Q: What chemical problem does this site on the DNA oxidative demethylase ALKBH2 pose for a binder?

A: Its strands and loops mix nonpolar side chains with histidines, charged groups and exposed backbone. A binder has to cover the greasy parts while giving polar groups partners to replace the water they lose.

Q: The target sequence is: MIDSYFFKKESKCAKRKLEEKEIVAEPETKMKALDNPNEKPSSSKLSFLEENRKMDLKWKHITSESLNLDYVQLFSKTEADTLFQEAEKVIKYNTDSKVFVHGKWHNVPRKQAAYGDAGLTYTFSGSTVAAQPWSNAPFLKCIADLISSLAGGRRFNFVLVNSYKDGQDHMGEHRDDEVDLVPKSSIASLSLGQARDFVFRHKDARGRAAQRKIDPVKFELSHGSLLMMNHPTNVFWFHSLPVRKKAICPRINFTFRQMVVKK

The starting design, an 85-residue minibinder, is: MKLLPGMDYGVYLQILEENQEEIKKLSAAELSGLIQQVTDIQDILEWIKDEDEDEDDEEWYEEQIQLAQDLIDFLYEQRDKARRR

The two are predicted to dock like this:
Amino acid sequence: MIDSYFFKKESKCAKRKLEEKEIVAEPETKMKALDNPNEKPSSSKLSFLEENRKMDLKWKHITSESLNLDYVQLFSKTEADTLFQEAEKVIKYNTDSKVFVHGKWHNVPRKQAAYGDAGLTYTFSGSTVAAQPWSNAPFLKCIADLISSLAGGRRFNFVLVNSYKDGQDHMGEHRDDEVDLVPKSSIASLSLGQARDFVFRHKDARGRAAQRKIDPVKFELSHGSLLMMNHPTNVFWFHSLPVRKKAICPRINFTFRQMVVKK
Amino acid sequence: MKLLPGMDYGVYLQILEENQEEIKKLSAAELSGLIQQVTDIQDILEWIKDEDEDEDDEEWYEEQIQLAQDLIDFLYEQRDKARRR
């Protein structure tokens, strides 16, 4: 009889005390969001998402060997903490999967979610699911609009959310150059929570087919940071989120994309 | 070459490895689907290897993770070729 393997217990990372303050209801001037993708955040504590921060940002730019990255600490620690708490409160993830591997059933807690314009989809383990409407997570729409403004007004209409419970969760080497992306569009990666290493390796300098010596480029994606992966990065560079066994706290990643809308 | 419900991930990776000539004939969109599928499988294999406290077959998992990586590299190469056609 196959047992559902138990969920791994959540990390013992220290939690913010703000969760204990929920007993103090805000007086509520707070307006409920309508089912409208342009809805603003429901709380004044998220008002910093409306602020123009363009002139205050200290970008790092990398444009070597067809790598084209922009990196910045977009949110302060306090702002990122607030966003992390909002994400934990409102994001609804897909359900766990049972998979059959090496003669055994395993219960794999995969925490992924997608939000975006109507008609957009995401495929998870062979199953295609519709993106949730922005009205289910209005703060994500605000972040998408902020990032769109920073990127010169090219509209990000989709976000993939990945939750990493600790440093053993990882992402293998790949390129985000799917056919559903607007051609040559950037992908914007916002990180909240546990800092993790993000590694780029040039396609000509990896594996047995290595033809050139090109050093990997490594970033620590810290709490509140934004990484813009601009064309032609995804043509020439693979990226990965390696295991970091000493990282015991959760991380949430938001990959904002410009997707071709299909009818 | 779909991953059928209940199919062993090791069997699926072996099927892909044994059918590379058929994979070369796929469209860029079909190749993108395979890349996503094998990447998901690789991530799950890594998770199981690290979280299974009874790890008496860690070598098998390491081999399958490497096989998945080799397939991912092959699939990307084939997708690049398909896009040039």

What evidence is there on how they bind?

A: Every structure and outcome here is computed, with no measured affinity behind it. Each variant is compared with the current lead, initially the starting design.

Q: How would E51D in helix 2 and Y61K in helix 3 change the interaction with the target?

A: They likely wouldn't change its predicted strength, so the lead stays. Binder E51 sits near the like charge of target D166, and binder Y61 rests against target V101. Neither replacement keeps a steady contact. Relief of repulsion may offset lost packing, or neither may matter much.

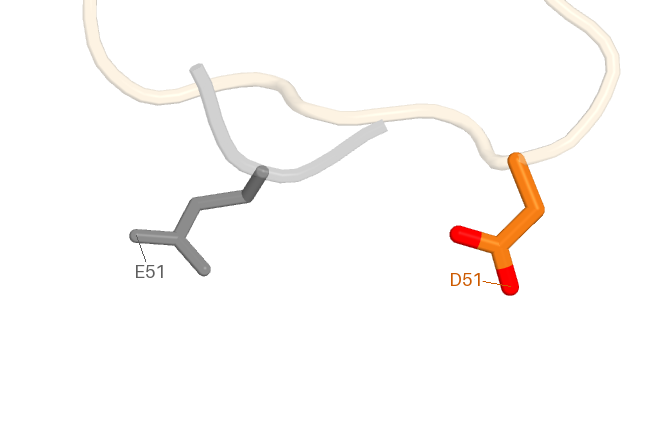
E51D is shown with the old binder laid onto the new pose, the old side chain gray and the new orange; target residues, blue in close-ups, are too distant to appear. In every panel, a dashed line is a polar contact in that particular model; the text counts only contacts that most of the models share.

Q: Statement: D8Y, in the loop before helix 1, together with E51I would impair recognition of the target. True?

A: True, predicted recognition is severely impaired, and both are dropped. Binder D8 lies against target F100 and V101 and hydrogen-bonds to the backbone of H102 and G103. Tyrosine keeps only the F100 contact, and neighboring binder Y9 loses its backbone hydrogen bond to that residue. Binder I51 has no lasting contact, so the disturbed loop seems the likelier cause.

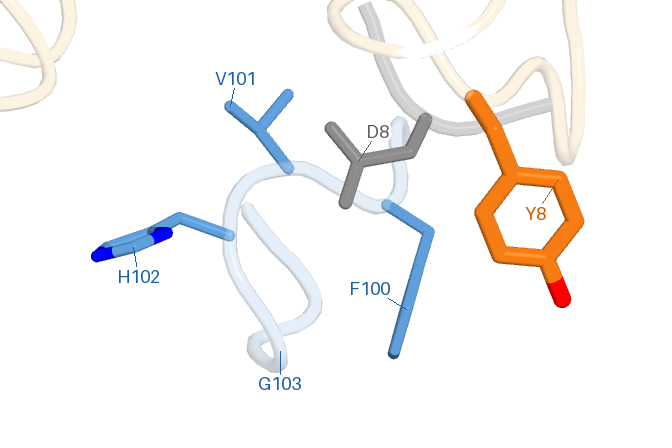
D8Y is shown with target F100, V101, H102 and G103.

Q: What happens to affinity when W60F, D80E and R83L are introduced into helix 3?

A: Predicted affinity holds steady, and the lead is unchanged. Binder F60 keeps tryptophan's contact with target H102 but not V101. The salt bridges from binder D80 to target R175 and from binder R83 to target D177 disappear, as does the hydrogen bond to the D177 backbone. These links may add little because water competes for the charges.

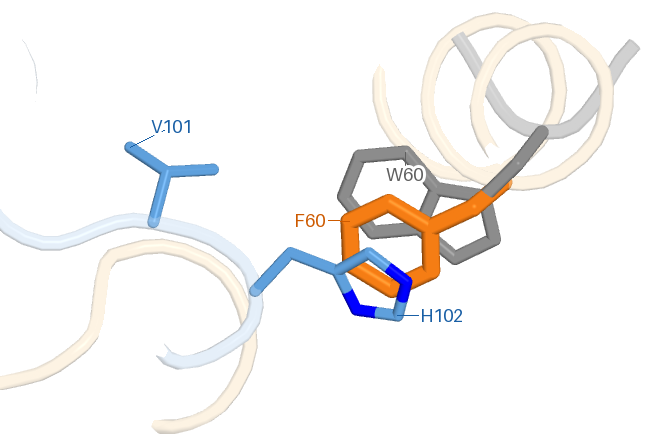
W60F is shown with target V101 and H102.

Q: How would D8H, with Q36Y in helix 2, change the interaction?

A: It is predicted to weaken greatly, so neither is kept. Binder H8 holds on to target H102 but loses aspartate's contacts with F100, V101 and G103. Binder Y36 retains glutamine's contacts with target T123 and adds a hydrogen bond to the F124 backbone. However, binder Y9 and D40 lose their bonds to the target backbone at F100 and S125, respectively. Either substitution could contribute.

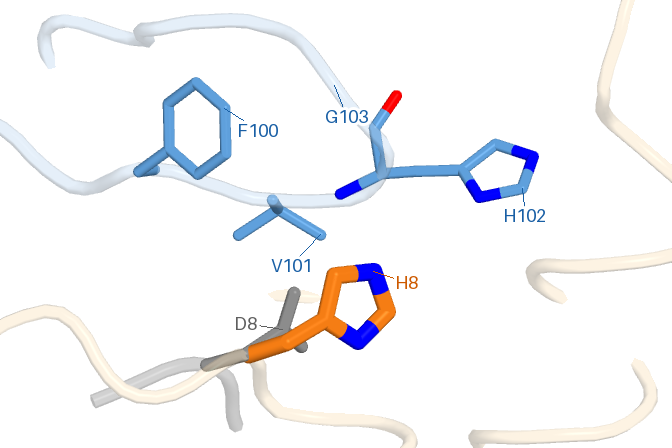
D8H is shown beside target F100 through G103.

Q: D8Q, with D43A in helix 2, would impair recognition. True?

A: True, modelled recognition suffers, and the lead stands. Binder Q8 only grazes target F100, H102 and G103, while binder A43 trades a hydrogen bond to the target G172 backbone for contact with target F6. Each D8 replacement coincides with loss of the backbone bond between binder Y9 and target F100. This suggests that aspartate helps position the loop, though none is tested alone.

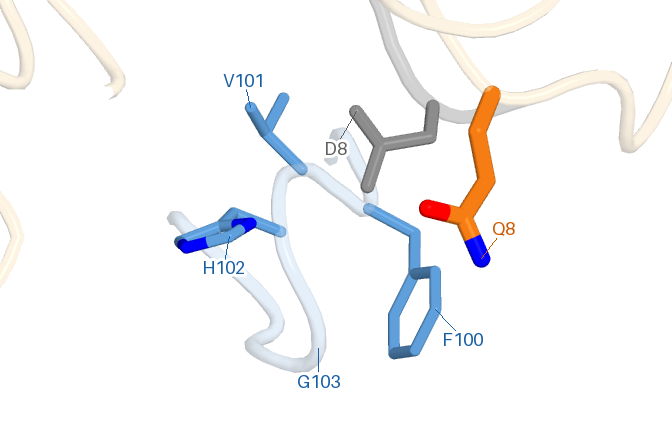
D8Q is shown with target F100, V101, H102 and G103.

Q: What happens to affinity with Y61H and Y76T, both in helix 3?

A: Computed affinity falls, and the pair is discarded. Binder Y76 lies against target H174, R175 and F238 and hydrogen-bonds to the R175 backbone, whereas threonine scarcely reaches R175. Binder H61 also loosens the contact with target V101. Since the earlier Y61K variant tolerates losing that contact, Y76T is the likelier cause.

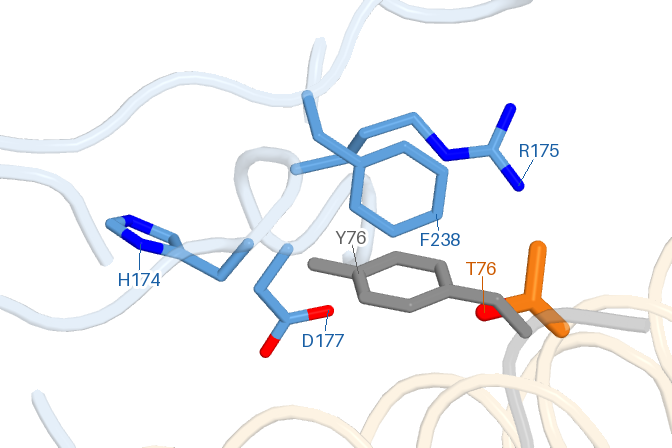
Y76T is shown with target H174, R175, D177 and F238.

Q: How would E46R in helix 2 and D70N in helix 3 change the interaction?

A: The predictions show little difference, so the lead remains. Binder position 46 touches target H170 with either charge, and binder N70 gives up aspartate's salt bridge to target R208. Neither original charge appears essential.

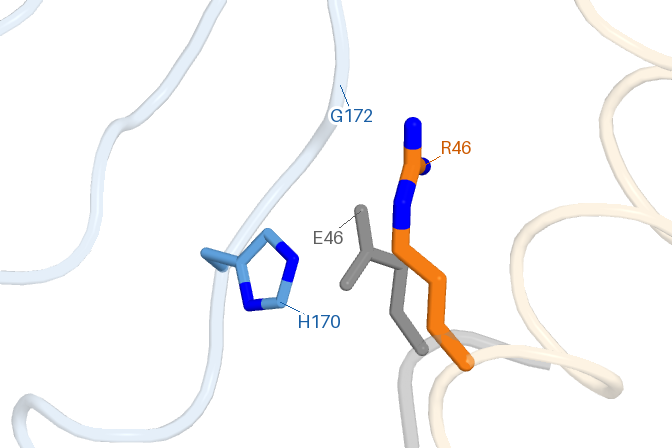
E46R is shown with target H170 and G172.

Q: Y9A in helix 1, together with D43L, would impair recognition. True?

A: Not true; predicted recognition improves, and this variant becomes the current lead. Binder L43 exchanges aspartate's bond to the target G172 backbone for packing against P109, H170 and M171. Binder A9 loses tyrosine's contacts with target V99 and V101 but keeps the backbone bond to F100.

Binder I41, I44 and L45 gain contacts with target V99, H106 and V101, respectively, while binder D8 lets go of target F100, V101 and G103. Plausibly, leucine is easier to bury than a charge and alanine makes room for helix 2, but their contributions cannot be separated.

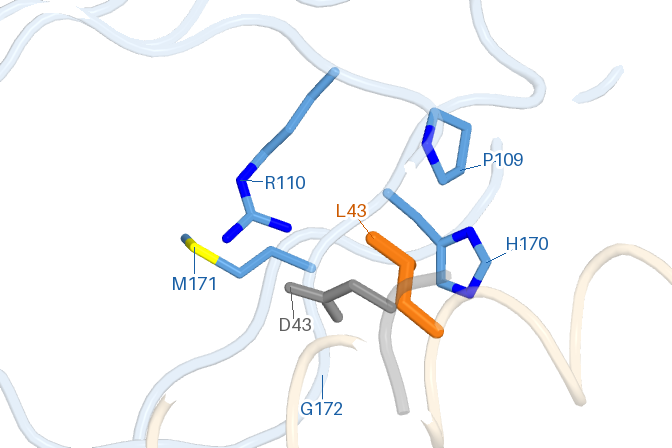
D43L is shown with target P109, R110, H170, M171 and G172.

Q: What happens to affinity when Q36S and I41M are introduced into helix 2 of that lead?

A: Predicted affinity rises, and both carry forward. In the preceding lead, binder Q36 hydrogen-bonds to target Y122 and the T123 backbone; the shorter serine bonds to the S125 backbone instead. Binder M41 touches target V99, as isoleucine does. A small polar group and a flexible nonpolar one may fit more comfortably, though the contacts don't clearly explain the gain.

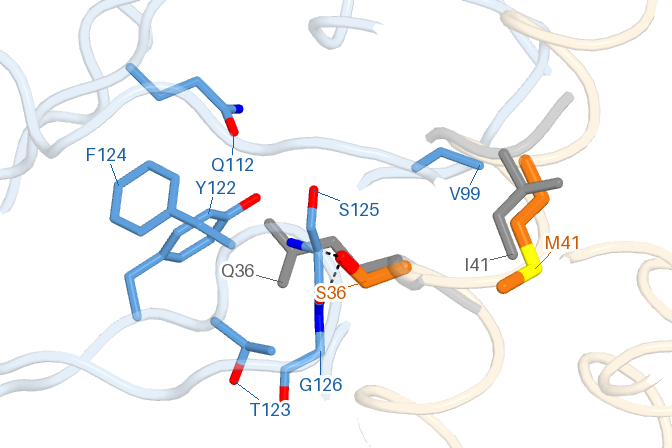
Q36S and I41M are shown with target V99, Q112 and Y122 through G126.

Q: How would G33I, T39E and W47E, all in helix 2, change the interaction?

A: They are predicted to strengthen it, making this the current lead. The old residues only skim the target. Now binder I33 rests on target G126, binder E39 packs against and hydrogen-bonds to target H174, and binder E47 lies against target P109 and H170. Binder Y76 also gains a hydrogen bond to target H174. Isoleucine adds nonpolar surface, and glutamates may suit the histidines, which can donate hydrogen bonds, but the credit belongs to the set.

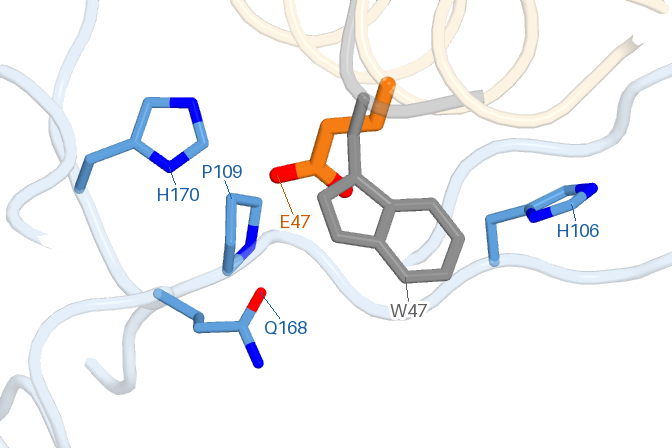
W47E is shown with target H106, P109, Q168 and H170.

Q: I48L in helix 2 with R79K in helix 3 would impair recognition. True?

A: Not true; modelled recognition stays steady, and neither is adopted. Binder L48 covers target V101 and H106 just as isoleucine does. Binder K79 keeps arginine's packing and salt bridge with target D177, adds a hydrogen bond to its backbone, and avoids the like charge of target R175. That tidier arrangement brings no evident gain here.

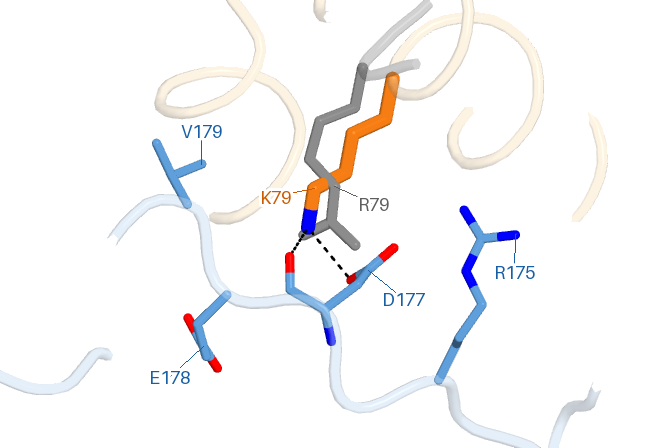
R79K is shown with target R175, D177, E178 and V179.

Q: What happens to affinity when R79K comes with L26F, in a binder loop?

A: Affinity is predicted to fall, so the lead is retained. Binder K79 engages target D177 as in the previous variant, and neither leucine nor phenylalanine at binder position 26 has a stable target contact. The contacts don't explain the loss; the bulkier ring might disturb the binder's own structure.

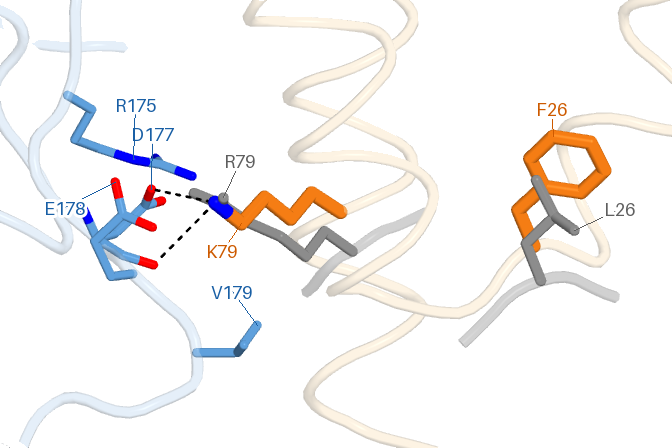
R79K and L26F are shown, with target R175, D177, E178 and V179 drawn.

Q: How would K49H in helix 2, paired with R79K, change the interaction?

A: It is expected to stay about the same, and the lead stays too. Binder position 49 makes no persistent target contact with either side chain. Binder K79 again bonds to target D177 while avoiding R175.

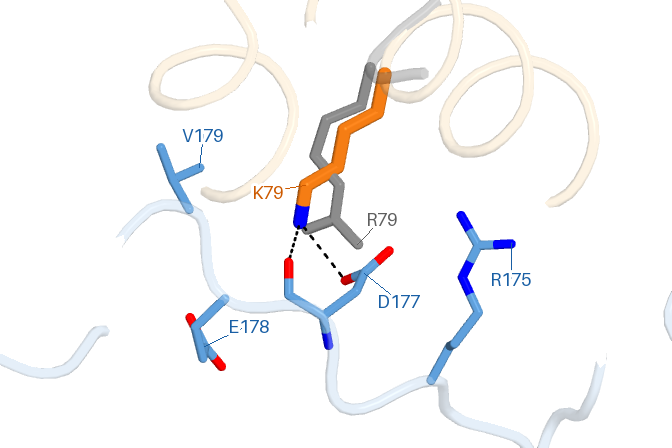
R79K is shown beside target R175 and D177 through V179.

Q: Y61F with R79K would impair recognition. True?

A: Not true; predicted recognition holds level, and the pair is not kept. In the current lead, binder Y61 hydrogen-bonds to target H102. Phenylalanine lacks the hydroxyl and instead nestles against target V101 and H102, perhaps an even trade. Binder K79 repeats its contacts with target D177. Its presence in several neutral variants points to L26F as the source of the earlier decline.

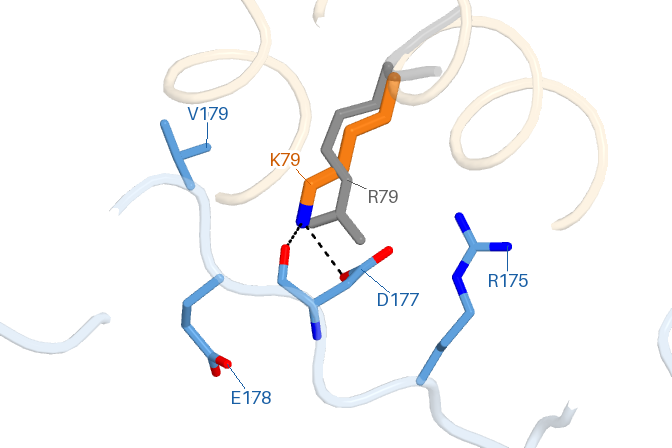
R79K is shown near target R175, D177, E178 and V179.

Q: Which design comes out best overall?

A: The one carrying Y9A, G33I, Q36S, T39E, I41M, D43L and W47E. It is predicted to bind far better than the start, with a confidently modelled interface. Its sequence is: MKLLPGMDAGVYLQILEENQEEIKKLSAAELSILISQVEDMQLILEEIKDEDEDEDDEEWYEEQIQLAQDLIDFLYEQRDKARRR

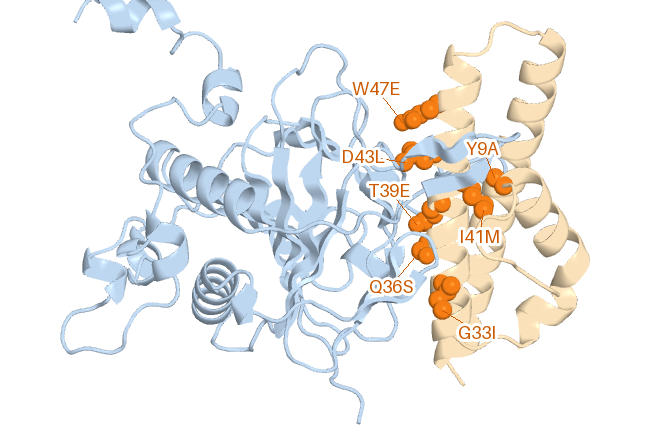
The whole final complex is shown with the target pale blue, the binder pale orange and side chains that differ from the start as orange spheres.

Q: What does this target want from a binder?

A: The predictions favor a nonpolar face on helix 2. Binder M41, I44, L45 and I48 cover the target's V99, V101 and H106 patch, binder L43 meets target P109 and H170, and binder I33 meets target G126. Polar groups accompany that face: the small binder S36 now bonds to the target G126 backbone, and acidic binder E39, D40 and E47 meet target H174, R110 and H170, respectively.

Beyond that helix, they favor aspartate at binder position 8, a small residue at 9 with its backbone paired to target F100, and tyrosine at binder position 76 against target H174, R175 and F238. The salt bridges from binder positions 70, 80 and 83 look more dispensable. The predictions argue against replacing binder D8, shrinking Y76 or putting phenylalanine at 26, though each warning is inferred from substitutions made in combination.